# Substitutions in a nanobody directed at a FabA-like domain protein

The starting design is a 112-residue nanobody (VHH) modelled against a FabA-like domain protein from Bacillaceae. All structures and changes in binding described here come from computation rather than measurement.

Target sequence: MKTLKEITALLPHQPPFRFVDNVTEYIPTKELCATFKPIDCKSTFGDSDEVPFTILGEGLAQAAVIFTQMESEPLTESDVPMLGNMEASYFGRVLWEDKITYKIKPYRILGRQAILYGKLFGSNGELVLSAKLSVAVRNSPSKN

Starting binder sequence: EVQLVESGGGLVQAGGSLRLSCVASGIISDLEQVAWYRQPPGNERDWVATIYKDSTYYADSVKGRFTVSRDNAKNTLYLQMNSLEPEDTATYYCWDDDPDIWGQGTLVTVSS

Residues are numbered sequentially along each chain, not by an antibody scheme. The binder sits against target strands bearing Lys103, Lys105, Lys119 and Phe121, and against the loop from Ser123 to Leu127.

In the binder's CDR3, Asp97 forms salt bridges with target Lys103 and Lys119 and a backbone hydrogen bond to Lys119. Binder Asp100 also pairs with Lys119, while Trp95 rests on target Phe121 and Leu127. Gln33 of CDR1 lies against Phe121 and hydrogen bonds to Lys103 and the Gly125 backbone. In CDR2, Thr50 meets target Gly125 and Tyr57 meets Asn124. From the framework, Tyr37 hydrogen bonds to the target's Leu127 backbone, Trp47 covers Asn124 and Glu126, and Trp102 contacts Phe91.

Each variant is made from and compared with the reference, the best design up to that point. All substitutions are in the binder.

## Asp100 to Gly

Changing Asp100 to Gly is expected to weaken binding greatly. The aspartate lies along target Lys119 and pairs with its charge, whereas the variant has no reliably placed complex. Glycine leaves no side chain to meet the lysine and may also loosen CDR3; either could explain the loss. Asp100 is retained.

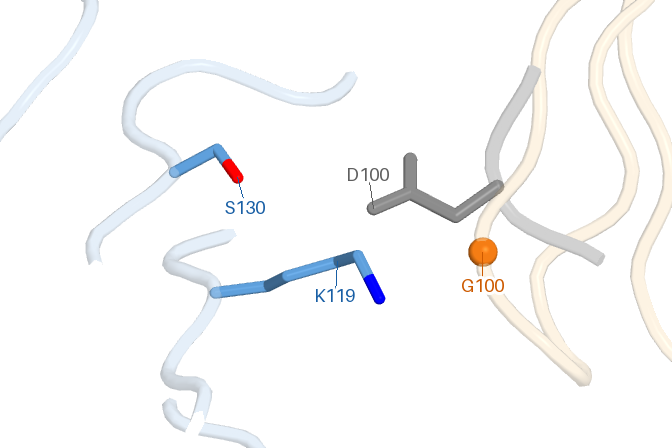
Asp100 to Gly beside target Lys119 and Ser130, with the old side chain in gray, the new residue in orange and target residues in blue. Only one of the repeated predictions is pictured each time, with dashes for its possible hydrogen bonds; the text goes by what most predictions agree on, which may be fewer bonds.

## Gln33 to Glu, Asp98 to Phe and Asp100 to Lys

For the variant with Gln33 to Glu, Asp98 to Phe and Asp100 to Lys, predicted binding strength shrinks sharply. Its docking is uncertain, so explanations rest on the old contacts. Lys100 would face target Lys119 with a like charge, and Glu33 cannot donate a side-chain hydrogen bond to the Gly125 backbone. Phe98 replaces a CDR3 acid that only grazes target Lys105. The reference is unchanged.

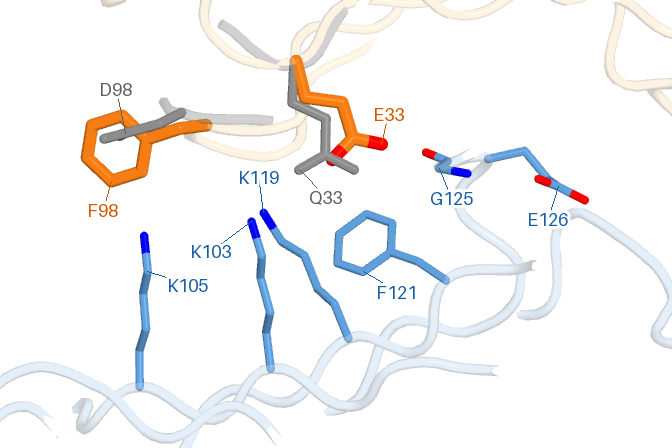
Gln33 to Glu and Asp98 to Phe, overlaid on the reference pose near target Lys103, Lys105, Phe121 and Gly125.

## Asp98 to Tyr and Asp100 to Asn

Under Asp98 to Tyr and Asp100 to Asn, modelled affinity moves far downward, and no dependable binding geometry emerges. Asparagine keeps the shape of aspartate but cannot form its salt bridge with target Lys119, and tyrosine brings a bulky ring near Lys105. Removing both acids beside these lysines may be costly, although the effects cannot be separated. Neither substitution is kept.

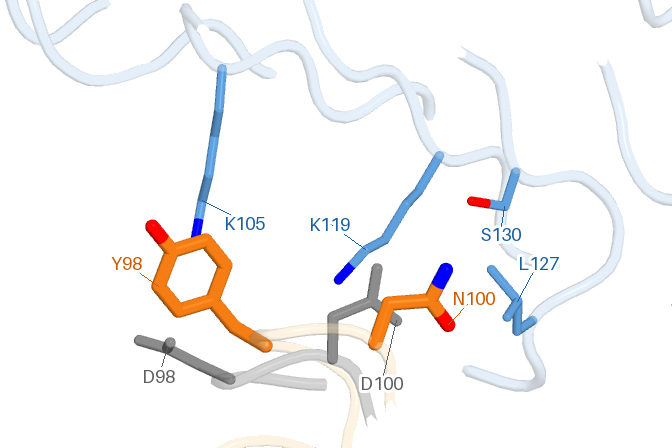
Asp98 to Tyr and Asp100 to Asn, overlaid on the reference pose near target Lys105 and Lys119.

## Tyr57 to Gln, Asp97 to Gln and Asp100 to Glu

Together, Tyr57 to Gln, Asp97 to Gln and Asp100 to Glu are predicted to weaken binding severely. The binder's position becomes uncertain. Gln57 removes the ring lying on target Asn124, Gln97 gives up the charge shared between Lys103 and Lys119, and Glu100 keeps its charge on a longer side chain. Any of these may contribute, and the reference stands.

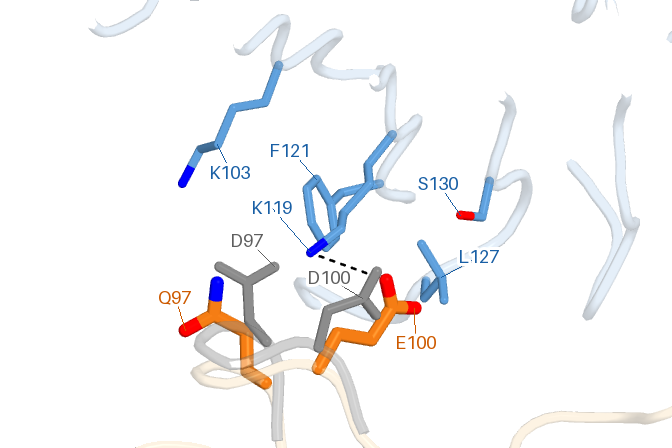
Asp97 to Gln and Asp100 to Glu beside target Lys103, Lys119 and Phe121.

## Gln33 to Trp, Thr50 to Leu and Asp97 to Met

With Gln33 to Trp, Thr50 to Leu and Asp97 to Met, computed binding strength persists at about the reference level. Trp33 loses the hydrogen bond to target Lys103 but lies against Lys103, Phe121 and Gly125, still bonding to the Gly125 backbone. Leu50 reaches beyond Gly125 to Asn124 and Glu126. Met97 trades the salt bridges for packing against Lys119 and Phe121.

The framework contacts also shift: binder Tyr37 and Arg45 now touch target Phe91, and Trp47 leaves Asn124 and gains a backbone hydrogen bond with Phe91. Broader packing appears to offset the lost charge pairs, but with no net gain the variant is set aside.

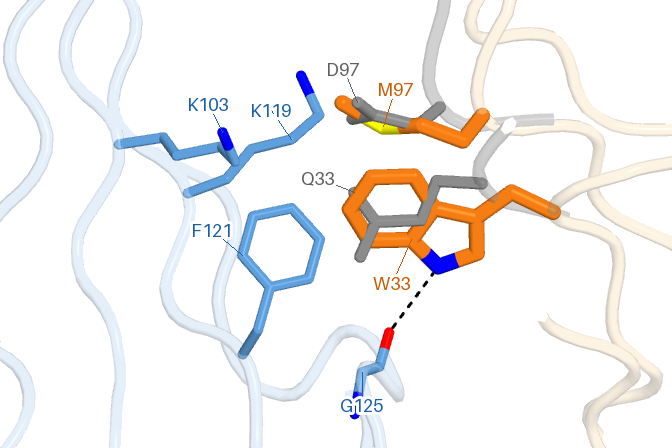
Gln33 to Trp and Asp97 to Met beside target Lys103, Lys119, Phe121 and Gly125.

## Thr50 to Ile and Tyr57 to Glu

Under Thr50 to Ile and Tyr57 to Glu, predicted affinity moves downward, with no well-defined complex. Both CDR2 positions normally touch the target loop, at Gly125 and Asn124 respectively. Isoleucine removes a hydroxyl and adds bulk, while glutamate replaces an aromatic face with a negative charge near a loop that already carries Glu126. This may suit the loop poorly, and neither substitution is kept.

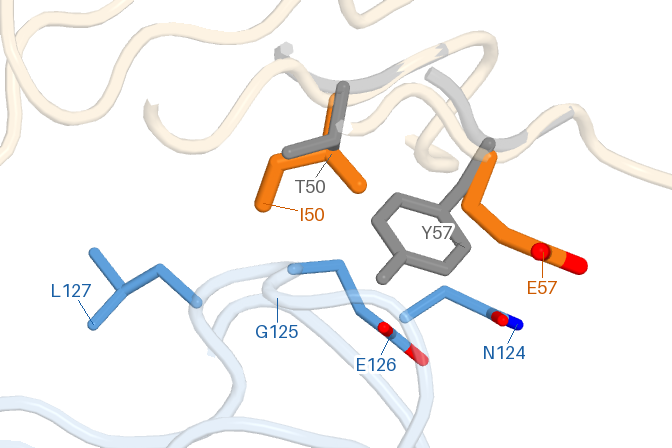
Thr50 to Ile and Tyr57 to Glu, overlaid on the reference pose near target Asn124, Gly125 and Glu126.

## Thr50 to Val, Asp97 to Leu and Asp100 to Glu

The expectation is that Thr50 to Val, Asp97 to Leu and Asp100 to Glu together weaken binding. The new contacts cannot be assigned with confidence. Valine resembles the threonine beside target Gly125 in size, but leucine cannot pair with Lys103 or Lys119. Unlike the Met97 variant, this one has no larger residues at 33 and 50 that might compensate. The reference remains.

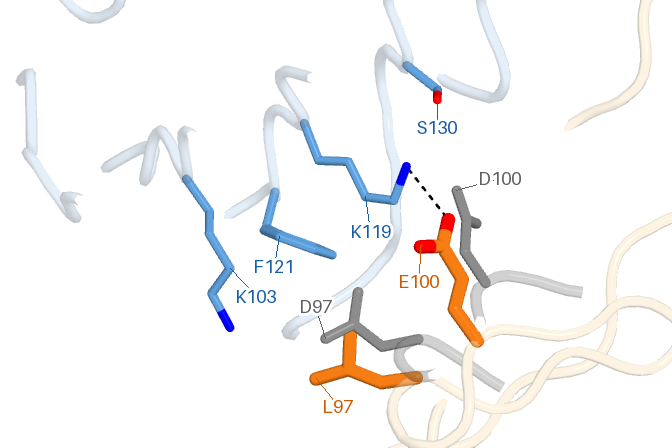
Asp97 to Leu and Asp100 to Glu beside target Lys103, Lys119 and Phe121.

## Tyr57 to Ile, Trp95 to Ala and Asp100 to Glu

For the variant carrying Tyr57 to Ile, Trp95 to Ala and Asp100 to Glu, modelled binding strength shrinks greatly, and its placement is unreliable. Alanine cannot span target Phe121 and Leu127 as tryptophan does, which plausibly leaves a hydrophobic gap. The lost ring over Asn124 and the longer acid at Lys119 may also matter. The variant is discarded.

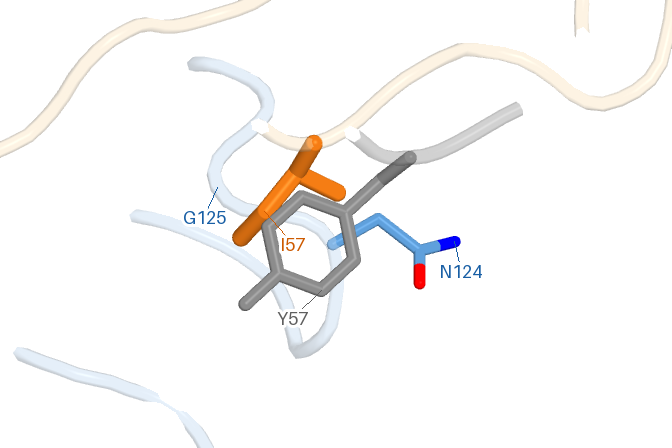
Tyr57 to Ile beside target Asn124 and Gly125.

## Gln33 to Arg, Tyr57 to Trp and Asp97 to Ser

Under Gln33 to Arg, Tyr57 to Trp and Asp97 to Ser, computed affinity falls, and the complex is poorly determined. Arginine would bring positive charge toward target Lys103 just as serine removes the acid that pairs with it. Trp57 preserves an aromatic surface for Asn124, but its own effect is unknown. None is adopted.

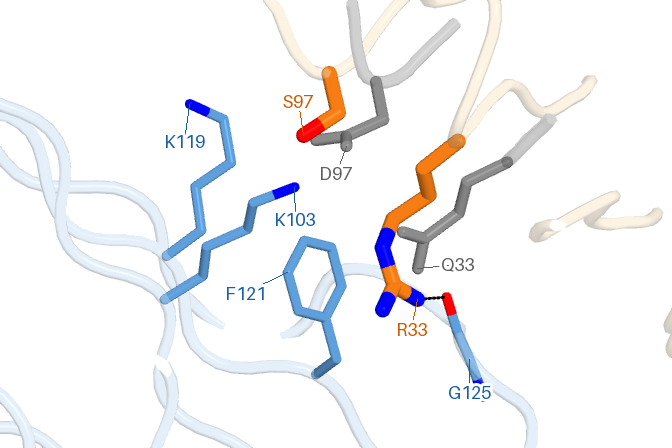
Gln33 to Arg and Asp97 to Ser beside target Lys103, Lys119, Phe121 and Gly125.

## Gln33 to Ser and Tyr57 to Leu

Combining Gln33 to Ser with Tyr57 to Leu is expected to weaken binding substantially. No trustworthy arrangement is obtained. Serine is probably too short to reach both target Phe121 and the Gly125 backbone, and leucine offers Asn124 no flat ring. The reference is retained.

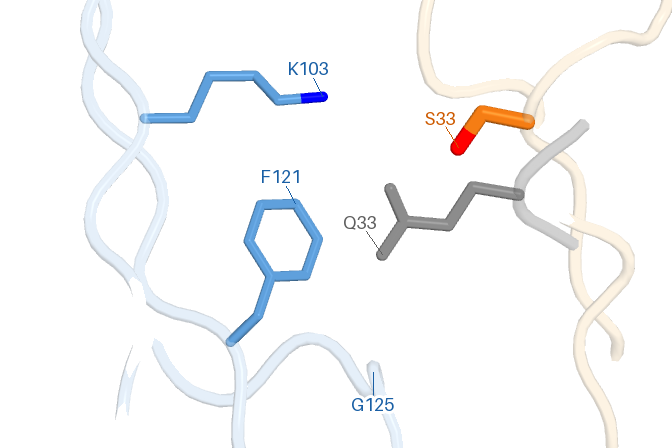
Gln33 to Ser beside target Lys103, Phe121 and Gly125.

## Gln33 to Glu, Thr50 to Ser and Asp98 to Ala

For the Gln33 to Glu, Thr50 to Ser and Asp98 to Ala variant, predicted binding strength drops steeply, again without a settled geometry. Glutamate might attract target Lys103, but it lacks the amide donor suited to the Gly125 backbone. Serine offers Gly125 less surface, and alanine removes the acid near Lys105. The contributions are unresolved, and none is kept.

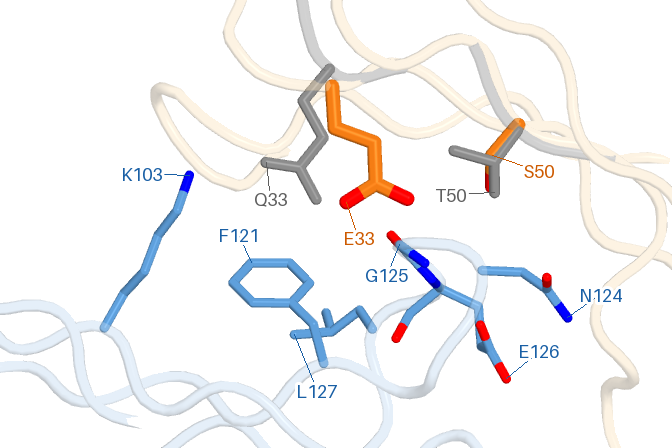
Gln33 to Glu and Thr50 to Ser, overlaid on the reference pose near target Lys103, Phe121 and Gly125.

## Trp95 to Phe and Asp97 to His

Under Trp95 to Phe and Asp97 to His, modelled affinity moves sharply downward, and the docking is ambiguous. The smaller phenylalanine may cover target Phe121 and Leu127 less fully, while histidine supplies no negative charge for Lys103 and Lys119. Both original residues stay.

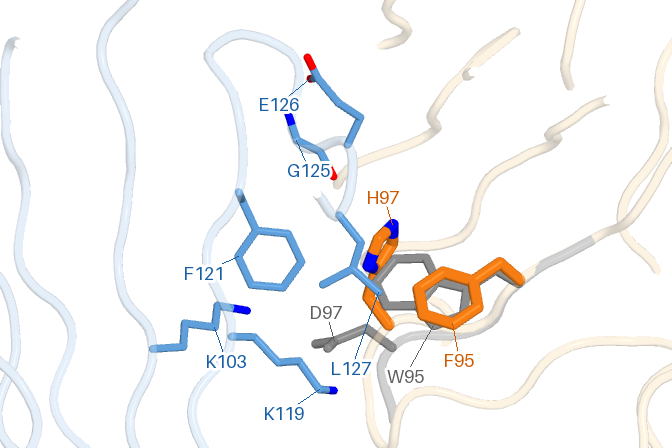
Trp95 to Phe and Asp97 to His, overlaid on the reference pose near target Lys103, Lys119, Phe121 and Leu127.

## Ile28 to Thr and Tyr52 to Lys

Ile28 to Thr with Tyr52 to Lys is predicted to strengthen binding. Position 28 in CDR1 has no stable target contact before or after. In CDR2, Tyr52 has none either, and Lys52 only brushes target Gly125. Binder Gln33 also loses its hydrogen bond to Lys103, so the contacts do not explain the gain. Both substitutions enter the new reference.

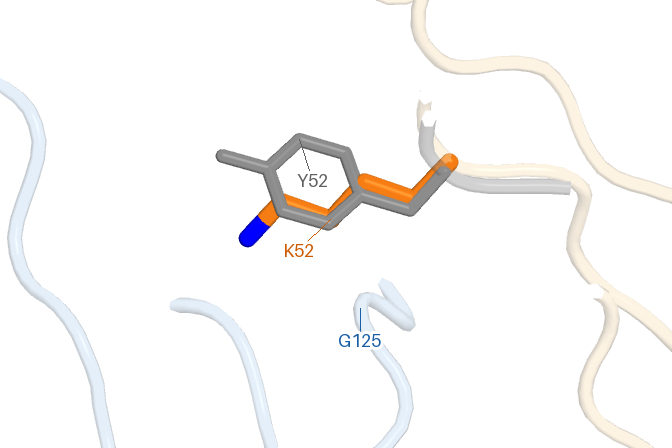
Tyr52 to Lys beside target Gly125.

## Gln33 to His

For the Gln33 to His variant, computed binding strength grows. Histidine keeps the contact with target Phe121 and the hydrogen bond to the Gly125 backbone, and now also lies against Gly125. As the only substitution, it accounts for the gain, probably because its flat ring combines a hydrogen bond donor with a close fit to the exposed glycine backbone. His33 is carried forward.

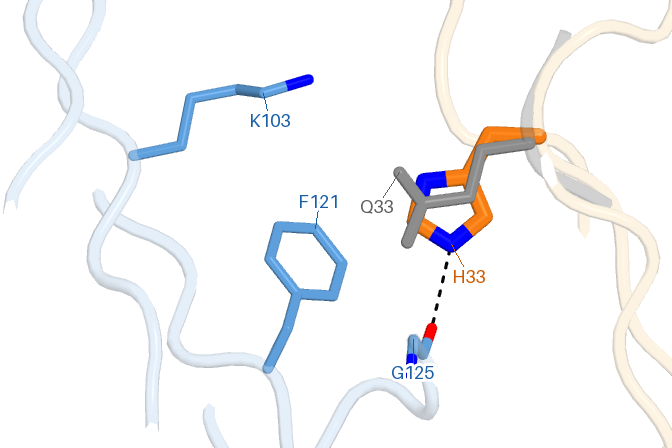
Gln33 to His beside target Lys103, Phe121 and Gly125.

## Asp100 to Gln

Under Asp100 to Gln, predicted affinity hardly moves. The salt bridge disappears, but glutamine still lies along target Lys119 and hydrogen bonds to it and to Ser130. At least in this reference, a well-placed polar side chain can apparently stand in for the charge. The earlier loss with glycine may therefore reflect more than a missing salt bridge. Asp100 stays.

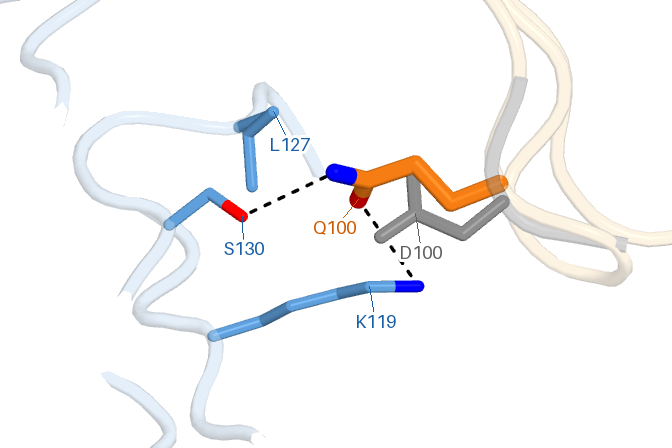
Asp100 to Gln beside target Lys119, Leu127 and Ser130.

## Lys53 to Gly, Thr56 to Ile and Asp98 to Glu

The combination of Lys53 to Gly, Thr56 to Ile and Asp98 to Glu is expected to strengthen binding. Neither CDR2 position holds a contact with the target before or after. Where Asp98 only skims target Lys105, the longer Glu98 forms salt bridges with Lys103 and Lys105, although it also approaches the like-charged Glu31. This added reach is a plausible explanation, but no variant isolates it. All three join the reference.

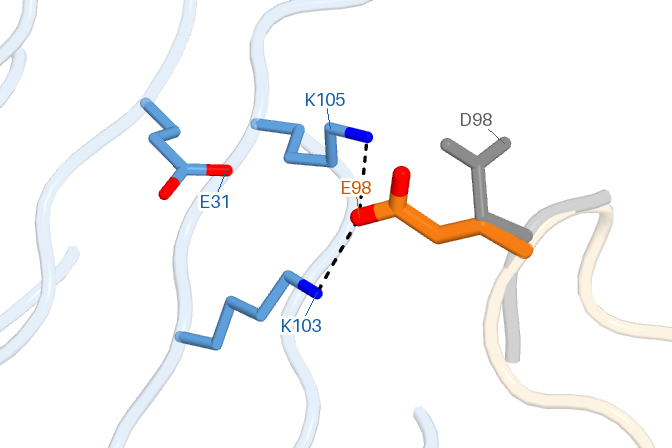
Asp98 to Glu beside target Glu31, Lys103 and Lys105.

## Leu31 to Phe and Val34 to Ala

With Leu31 to Phe and Val34 to Ala, modelled binding strength remains about the same. Neither CDR1 position consistently touches the target in either form. Binder His33 loses its packing against target Gly125 with no evident cost, suggesting that this contact alone is not decisive. Neither substitution is kept.

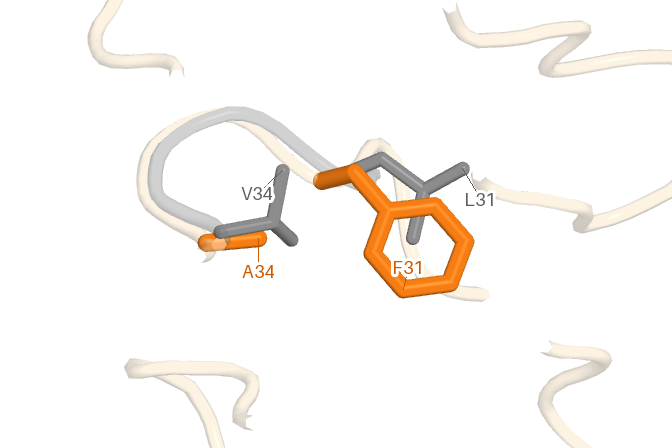
Leu31 to Phe and Val34 to Ala, with no target residue close enough to be drawn.

## The final design and the preferences of the target

The best design carries Ile28 to Thr, Gln33 to His, Tyr52 to Lys, Lys53 to Gly, Thr56 to Ile and Asp98 to Glu. It is predicted to bind far better than the starting design, with moderate confidence in the modelled interface.

Final binder sequence: EVQLVESGGGLVQAGGSLRLSCVASGITSDLEHVAWYRQPPGNERDWVATIKGDSIYYADSVKGRFTVSRDNAKNTLYLQMNSLEPEDTATYYCWDDEPDIWGQGTLVTVSS

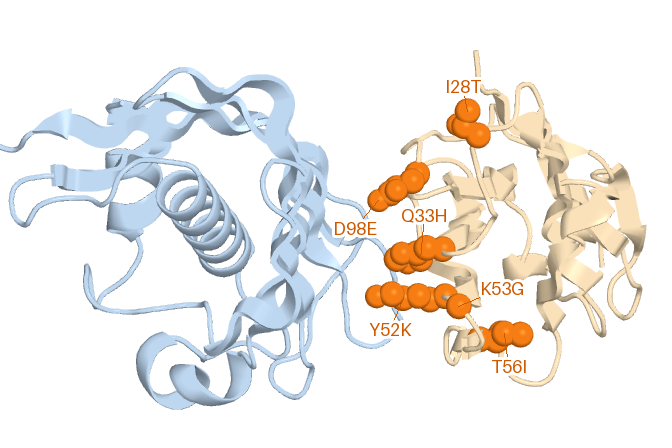
The whole final complex, with the target in pale blue, the binder in pale orange and side chains that differ from the start as orange spheres.

The predictions favor an acidic CDR3 facing target Lys103, Lys105 and Lys119: aspartate at 97, the longer glutamate at 98, and aspartate or glutamine at 100. They also favor a ring that can donate a hydrogen bond at 33, particularly histidine, against target Phe121 and Gly125. The best design keeps Trp95 over Phe121 and Leu127, Thr50 and Tyr57 on the target loop, and the framework contacts of Tyr37, Trp47 and Trp102, although none of these was tested alone.

The predictions argue most directly against glycine at 100. With less certainty, because the substitutions came in groups, they disfavor shrinking Trp95, replacing Tyr57, placing a charged or very short side chain at 33, directing positive charge at the target lysines, and removing the charge at 97 without added packing to compensate.